Mutating a nanobody against a beta-propeller protein

The surface this nanobody covers is a patch of neighbouring beta strands, with a little loop, where hydrophobic side chains lie among polar ones and exposed backbone. It belongs to a 10-bladed beta-propeller domain-containing protein from a Bdellovibrionales bacterium.

Target sequence: MKTLVRLALVFFVACVNPNSSAMDSTMAFLKSGQLFIISSSRARSVKTNVTDFQVARGTVAFTSGGGLYLVTDLNTGSFVLVQNGVSSYDVAEGTVAYVKNNDLYVVTDLSAGTSRAVAFSISDYKVGPGAVAYRISDTLGLVSDFSKAVIVQVSLDVDDYEVGDRTIIYRKSGSLYLVTDFSTGASTLIQTNVSDYQMSNRQ

Starting nanobody: EVQLVESGGGLVQTGGSLRLSCTASGSLFNVIKLGWYRQVPGTQYELVAGIYGSGSTKYEDSVKGRFTISRDNAKNTLYLQMNSLKPEDTGMYYCAGMWYVGLSFSWGQGTQVTVSS

Structure prediction before any mutation:
């Protein structure tokens, strides 16, 4: 019973926790250029002159004055500057990626907003909880270790792909594949002659 | 996997010059991009200069006209010539590169540049 209870508590804190913000919806709104988050049934001011924001469970990022910012404490509205000159960003639970000068960066430390480049000259990218994938031309890659900014190649000649909760699925010449090992990029064929597919992108 | 090793850092006076070198364990011919990044402790990594496989270059505004990126493919080496150095250029300088084959991405371990006033 002790081992099961401890595993359940760790599981709730890491994945599902009835008393953590990971279980609660994360809520933010923009009023007259001012970003607020909702915490403890109250609106907490974050920053003025906000031009765009994105919200995922436990994760809020926004732009202001040409900079990308990350909320570091959802209870207080504290934030840090991540990077200036960001042309694109995307957010999922516990996962933030952005593009500067056509290069892909990931946040390696969400508490500090520290980030590192992981790929150069990307064509596109997608973000899910614990998963980032990108293409350079038609070659699909993924981030295999966010803290060390390590990447692996998945496949050549990828037509389209989707990223979800630690999940990457892609189509190549009509065949649908699922990535089974993020450390190597190894994939499994699911089915041939696939014309369309969808995946939940619960961020 | 291509490994990158930086050298040439050190202490220099304001107005001085340094040349950083980055030696790759493999060929530079099929690179997507090579670049120099720097980090002042407690700050974000900042691209200083980049060179694409095509030979095109890009520079951060604060170093334009003072820094020059170049490479010697025969020696598998990337260079950063840094002139008119300022105290604000102080930081750890990293070489990074990405290759088409395997989408291989490598960061070096860094070399310290310190510019005294």
């Amino acid at each position: 019973m002790k081992t099961l209870v401890r595993l359940a508590l760790v599981f709730f804190v890491a994945c599902v926790n009835p008393n953590s913000s990971a279980m609660d919806s994360t809520m933010a709104f923009l009023k007259s250029g001012q970003l607020f988050i909702i915490s403890s049934s109250r609106a907490r001011s974050v920053k003025t002159n906000v031009t765009d924001f994105q919200v995922a469970r436990g994760t809020v990022a926004f732009t202001s004055g040409g900079g990308l910012y990350l909320v570091t404490d959802l209870n207080t509205g504290s934030f840090v500057l991540v990077q200036n000159g960001v042309s694109s960003y995307d957010v999922a639970e516990g996962t933030v990626a952005y593009v500067k000068n056509n290069d892909l960066y990931v946040v390696t430390d969400l508490s500090a907003g520290t980030s590192r480049a992981v790929a150069f000259s990307i064509s596109d990218y997608k973000v899910g909880p614990g998963a980032v994938a990108y293409r350079i031309s038609d070659t699909l890659g993924l981030v295999s270790d966010f803290s060390k900014a390590v990447i692996v190649q998945v496949s050549l000649d990828v037509d389209d792909y989707e990223v979800g909760d630690r999940t990457i699925i892609y189509r190549k010449s009509g065949s649908l594949y699922l990535v089974t090992d993020f450390s190597t990029g190894a994939s499994t064929l699911i089915q041939t002659n696939v014309s369309d597919y969808q995946m939940s992108n619960r961020q | 996997e291509v490994q990158l090793v930086e050298s040439g850092g050190g202490l220099v006076q304001t107005g001085g010059s340094l040349r950083l070198s980055c030696t790759a364990s493999g060929s530079l011919f099929n690179v997507i991009k090579l670049g120099w990044y720097r980090q002042v402790p407690g700050t974000q990594y900042e691209l200083v200069a980049g060179i694409y496989g095509s030979g095109s270059t890009k520079y951060e505004d604060s170093v334009k006209g003072r820094f020059t990126i170049s490479r010697d493919n025969a020696k598998n080496t990337l260079y950063l010539q840094m002139n008119s150095l300022k105290p604000e250029d102080t930081g750890m300088y990293y070489c990074a590169g990405m290759w088409y084959v395997g989408l291989s991405f490598s960061w070096g371990q860094g070399t310290q540049v310190t510019v005294s006033s």

Every structure and binding verdict here comes from computation, with nothing measured. Numbering is sequential along each chain, not by an antibody scheme. All mutations are in the binder, and each mutant is compared with the parent sequence, the best design so far.

Problem: In the binder's CDR3, Gly97 grazes target Phe120 and Tyr100 grazes target Gln153. Leu103 rests on the target's Tyr134, Ile136, Thr139 and Gln153, and Phe105 covers its Ala117 to Phe120 and Ile151. Does p.Gly97Trp + p.Tyr100Ser + p.Leu103Val + p.Phe105Tyr compromise recognition of the target?

Solution: Yes, predicted recognition is severely compromised, and the mutant has no dependable placement. Tryptophan may crowd the glycine's space, or tyrosine's hydroxyl may suit the hydrophobic patch poorly, but no mutation is isolated.

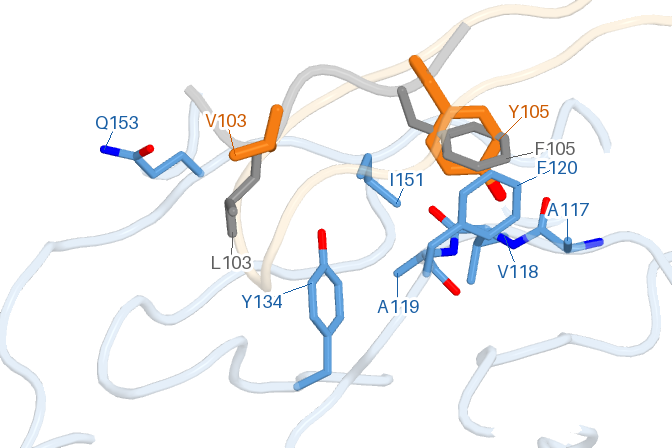
Mutations p.Phe105Tyr and p.Leu103Val, laid onto the parent's pose near target Phe120, Tyr134 and Ile151, with old side chains gray, new ones orange and target residues blue. Dashes in these pictures mark polar contacts in a single prediction; the text follows the consensus of the predictions, so the two can differ.

Problem: Binder Gly102 hydrogen-bonds through its backbone to target Gln153, while Leu103 lies against target Tyr134 and Ile136. True or false: p.Gly102Ser + p.Leu103Tyr makes the nanobody a weaker binder?

Solution: True, it is predicted to become much weaker. No reliable complex emerges to show whether the serine, the larger tyrosine or their combination is responsible.

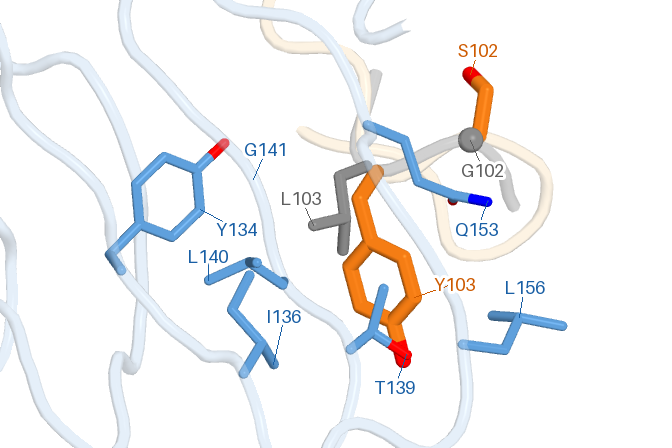
Mutations p.Leu103Tyr and p.Gly102Ser beside target Tyr134, Ile136, Thr139 and Gln153.

Problem: Binder Lys33, in CDR1, forms a salt bridge with target Asp103 and leans on target Phe120. Binder Tyr100 and Gly102 meet target Gln153, and Phe105 covers the strand carrying Phe120. Can you tell me if p.Lys33Arg + p.Tyr100Arg + p.Gly102Glu + p.Phe105Tyr compromises binding?

Solution: It does, heavily, in the prediction, and the pose becomes uncertain. Arginine keeps lysine's charge but changes its shape, though any of the four mutations could be the cause.

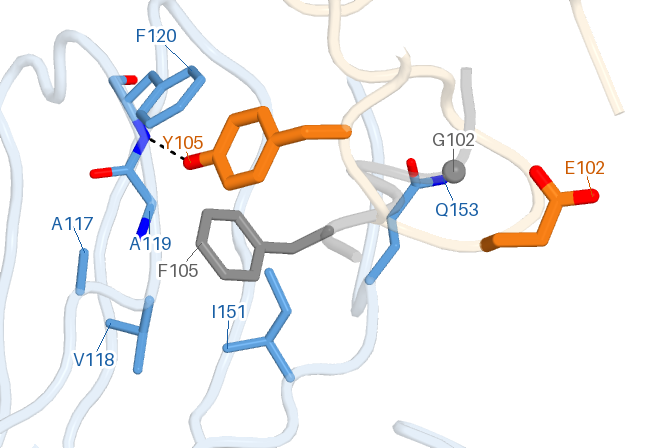
Mutations p.Phe105Tyr and p.Gly102Glu near target Ala117 to Phe120, Ile151 and Gln153.

Problem: Binder Ile32, in CDR1, sits against target Ile136. Does p.Ile32Phe make the binder–target association less stable?

Solution: Yes, the modelled association becomes far less stable, with no trustworthy pose. Both residues are hydrophobic, so the trouble is probably size or shape: a rigid ring may not fit where isoleucine does.

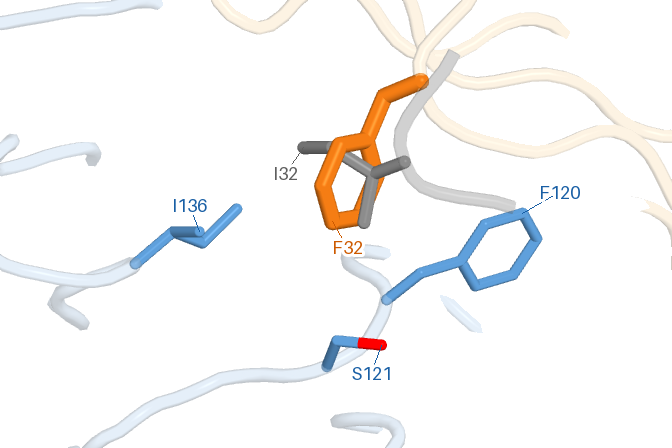
Mutation p.Ile32Phe near target Phe120, Ser121 and Ile136.

Problem: Binder Lys58, in CDR2, brushes target Asn101. Binder Tyr100 and Val101 brush target Gln153, and Leu103 occupies the patch around target Tyr134. What happens to binding in the p.Lys58Glu + p.Tyr100Lys + p.Val101Thr + p.Leu103Phe mutant?

Solution: Predicted binding goes up, and this becomes the parent sequence. Phe103 keeps leucine's contacts and also reaches target Gly141, while binder Tyr37, in the framework, gains a hydrogen bond to target Tyr105. Lys100 still only brushes Gln153, Thr101 makes no lasting contact, and Glu58 sits near the like charge of target Asp103. Fuller packing by the ring may explain the gain, but the four mutations share the credit.

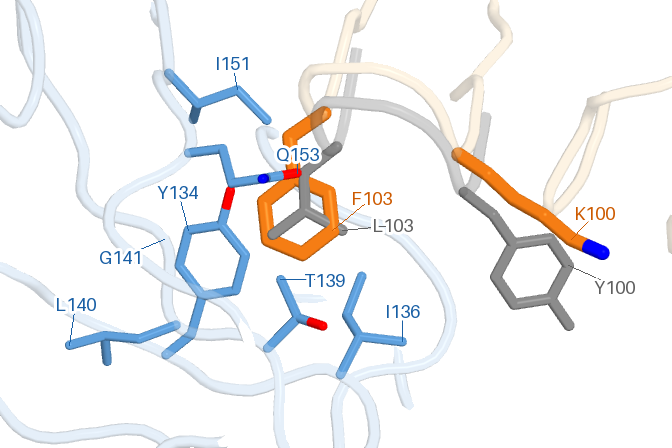
Mutations p.Leu103Phe and p.Tyr100Lys near target Tyr134, Ile136, Gly141 and Gln153.

Problem: Binder Ile32 now lightly touches target Phe120, Ser121 and Ile136. Binder Tyr52, in CDR2, skims target Asn101 and Ser121, Gly97 skims Phe120, and Phe105 still covers its hydrophobic patch. Does p.Ile32Trp + p.Tyr52Val + p.Gly97Arg + p.Phe105Ala compromise recognition?

Solution: Yes, computed recognition falls sharply, and the binder cannot be placed with confidence. Alanine would give up most of Phe105's packing, and tryptophan repeats the enlargement of position 32, so there are several plausible causes.

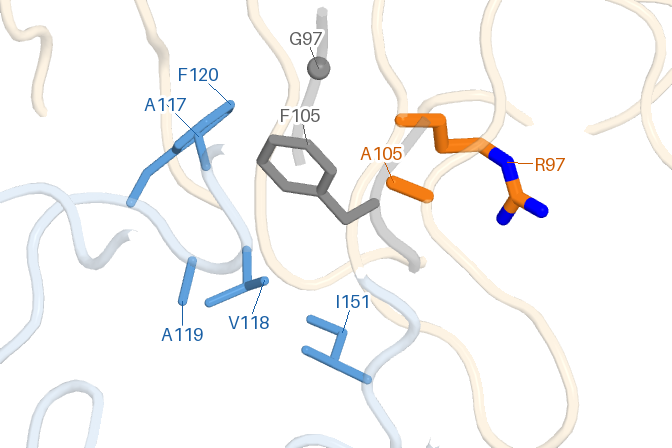
Mutations p.Phe105Ala and p.Gly97Arg near target Ala117 to Phe120 and Ile151.

Problem: In this parent sequence, binder Ala96 just reaches target Phe120, and Gly102 just reaches target Gln153. True or false: p.Ala96Val + p.Gly102Asn makes it a weaker binder?

Solution: False, it is predicted to become stronger, and both mutations are carried forward. Val96 nestles against Phe120, and the backbone of Asn102 hydrogen-bonds to Gln153. Valine's extra methyl groups may fill a small gap beside the ring, although neither mutation is tested alone.

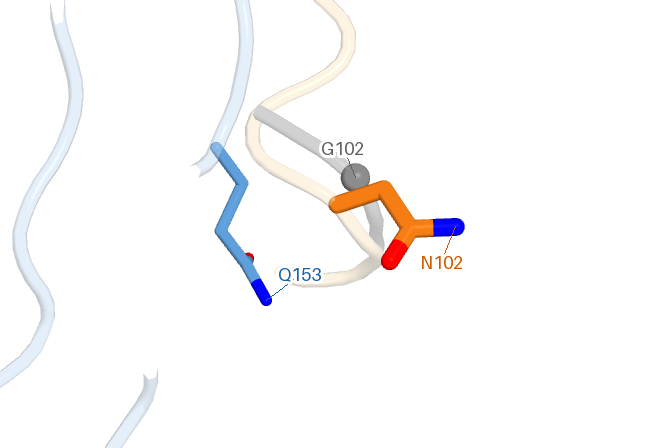
Mutation p.Gly102Asn beside target Gln153.

Problem: Binder Lys33 still pairs with target Asp103 and leans on target Phe120, while Tyr52 grazes target Ser121. Can you tell me if p.Lys33Asn + p.Tyr52Phe compromises binding?

Solution: Yes, predicted binding suffers badly, and no convincing pose remains. Short, neutral asparagine cannot form the salt bridge, a likely cost, though losing the tyrosine hydroxyl may also matter.

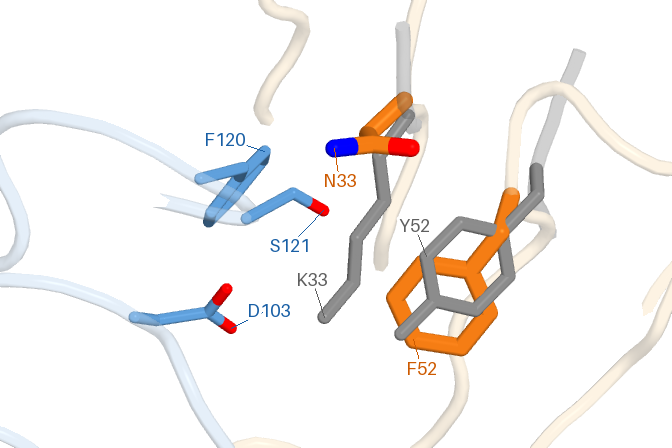
Mutations p.Lys33Asn and p.Tyr52Phe, laid onto the parent's pose near target Asp103, Phe120 and Ser121.

Problem: Binder Asn102 holds target Gln153 through a backbone hydrogen bond. Does p.Asn102His make the association less stable?

Solution: Yes, it is predicted to be less stable. The backbone bond survives, but binder Phe103 loses its packing against target Leu140, and binder Trp107 its packing against target Ala117. The bulkier histidine may shift how CDR3 sits.

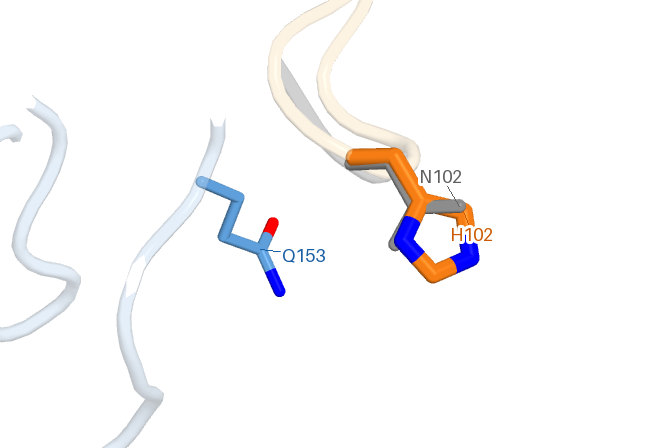
Mutation p.Asn102His beside target Gln153.

Problem: Binder Phe103 lies across target Tyr134, Ile136, Thr139, Leu140, Gly141 and Gln153. What happens to binding in the p.Phe103Gln mutant?

Solution: It is expected to go up, and this mutant becomes the parent sequence. Gln103 gives up packing with Ile136, Leu140 and Gly141 but stays against Tyr134, Thr139 and Gln153. It hydrogen-bonds to Tyr134 and to the backbone of Thr139, and its own backbone bonds to Gln153. This partly polar site apparently rewards well-placed hydrogen bonds more than broad hydrophobic cover.

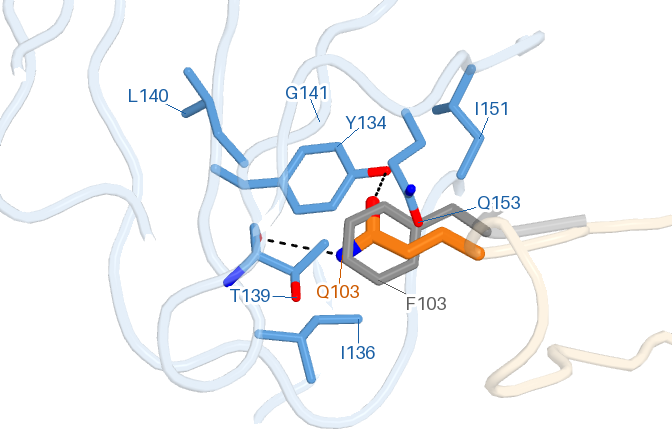
Mutation p.Phe103Gln among target Tyr134, Ile136, Thr139 and Gln153.

Problem: Binder Tyr52 skims target Ser121, Glu58 lies near target Asp103, and Val96 and Phe105 both press on target Phe120. Does p.Tyr52Ala + p.Glu58Asp + p.Val96Ile + p.Phe105Arg compromise recognition?

Solution: Yes, predicted recognition is greatly compromised, leaving the pose unresolved. Putting charged arginine on a hydrophobic patch is a plausible cause, but the other mutations cannot be cleared.

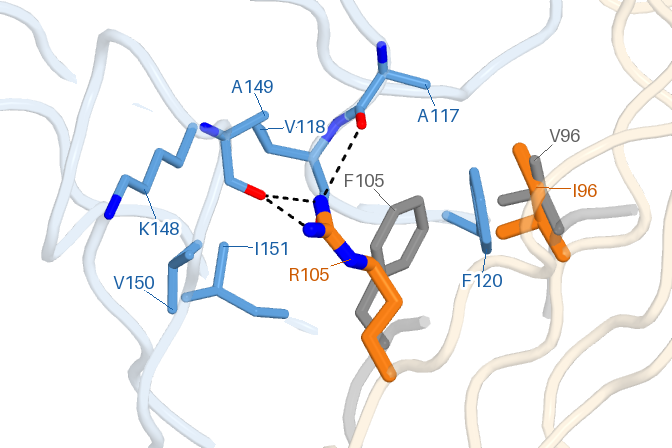
Mutations p.Phe105Arg and p.Val96Ile near target Ala117, Val118, Phe120 and Ile151.

Problem: Binder Lys33, Val96 and Met98 all contact target Phe120. Lys33 also pairs with target Asp103, Met98 also meets target Ala119 and Ile136, and Tyr52 skims target Ser121. True or false: p.Lys33Phe + p.Tyr52His + p.Val96Trp + p.Met98Trp makes it a weaker binder?

Solution: True, it is modelled as far weaker, without a credible docking position. The salt bridge is no longer possible, and three new aromatic side chains probably overcrowd Phe120.

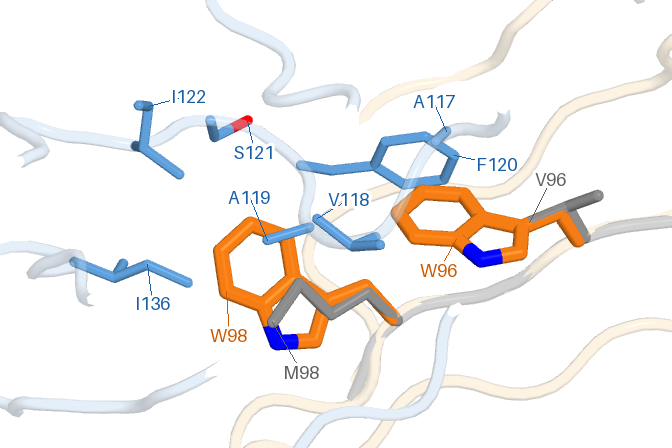
Mutations p.Met98Trp and p.Val96Trp, laid onto the parent's pose near target Ala119, Phe120 and Ile136.

Problem: In the current parent sequence, binder Asn102 only brushes target Gln153. Can you tell me if p.Asn102Arg compromises binding?

Solution: Yes, predicted binding drops steeply. Arg102 brushes Gln153 too, so the contacts do not explain the loss. As with histidine, a larger side chain may disturb the loop.

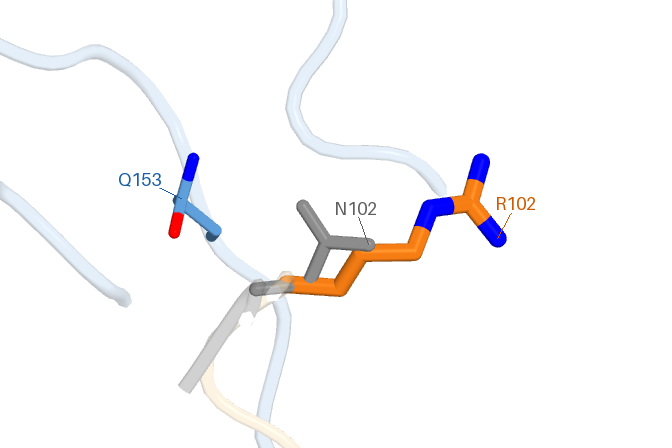
Mutation p.Asn102Arg beside target Gln153.

Problem: Binder Tyr52 and Gly97 make only glancing contact, with target Ser121 and Phe120 respectively. Does p.Tyr52Phe + p.Gly97Tyr make the association less stable?

Solution: Yes, computed stability is much lower, and the arrangement is uncertain. There may be no room for a ring at position 97, but p.Tyr52Phe has now featured in two large losses as well.

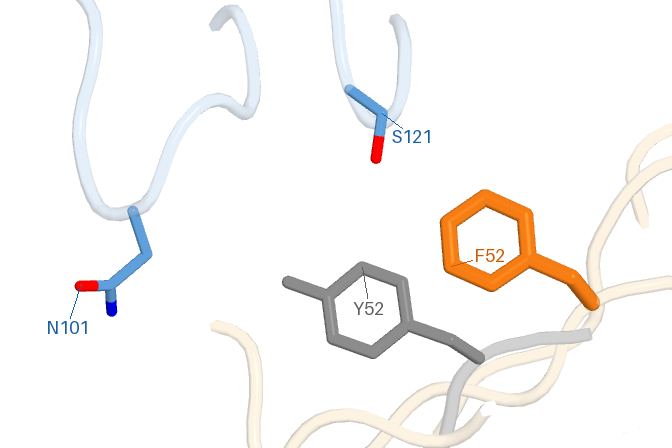
Mutation p.Tyr52Phe near target Asn101 and Ser121.

Problem: Binder Lys33 bridges to target Asp103, and both it and Gly97 touch target Phe120. What happens to binding in the p.Lys33Arg + p.Gly97Tyr mutant?

Solution: It is predicted to go down a long way, with no dependable pose. Crowding at position 97 would fit every substitution tried there, although each comes with other mutations, and arginine may also be a poor stand-in for Lys33.

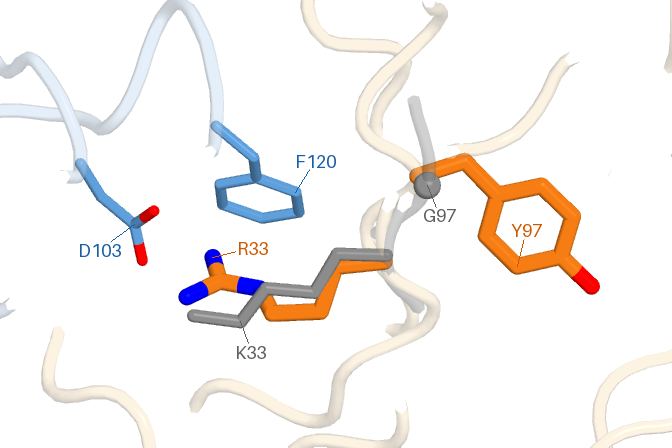
Mutations p.Lys33Arg and p.Gly97Tyr, laid onto the parent's pose near target Asp103 and Phe120.

The best design overall carries p.Lys58Glu + p.Ala96Val + p.Tyr100Lys + p.Val101Thr + p.Gly102Asn + p.Leu103Gln. It is predicted to bind far better than the start, with moderate confidence in the modelled interface.

Final nanobody: EVQLVESGGGLVQTGGSLRLSCTASGSLFNVIKLGWYRQVPGTQYELVAGIYGSGSTEYEDSVKGRFTISRDNAKNTLYLQMNSLKPEDTGMYYCVGMWKTNQSFSWGQGTQVTVSS

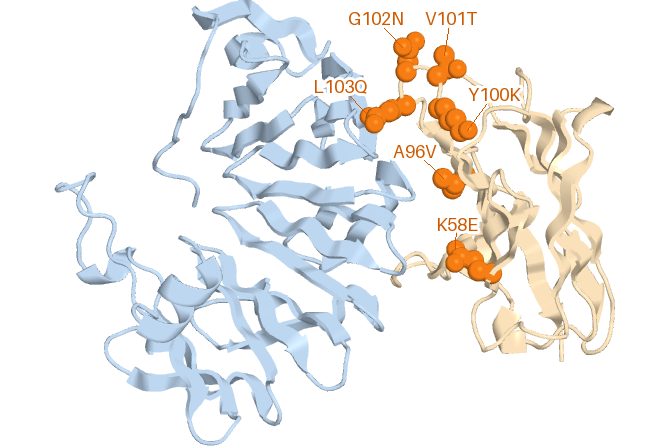
The whole final complex, with the target pale blue, the binder pale orange and side chains that differ from the start as orange spheres.

The predictions favor a close fit around target Phe120: binder Val96, Met98 and Phe105 supply hydrophobic packing, and Lys33 leans on the ring while pairing with target Asp103. At binder position 103 they favor glutamine, which both packs and hydrogen-bonds among target Tyr134, Thr139 and Gln153.

The binder's framework, never mutated here, carries much of the rest. Tyr37 hydrogen-bonds to target Tyr105, Gln44 to the backbone of target Gly113 and Ser115, and Trp107 to that of target Ala117, while Tyr45 and Trp107 lie against target Arg116.

The clearest things to avoid are phenylalanine at binder position 32 and histidine or arginine at 102, each unfavorable on its own. The predictions also favor keeping Lys33, Tyr52, Gly97 and Phe105, though those positions are only ever mutated alongside others.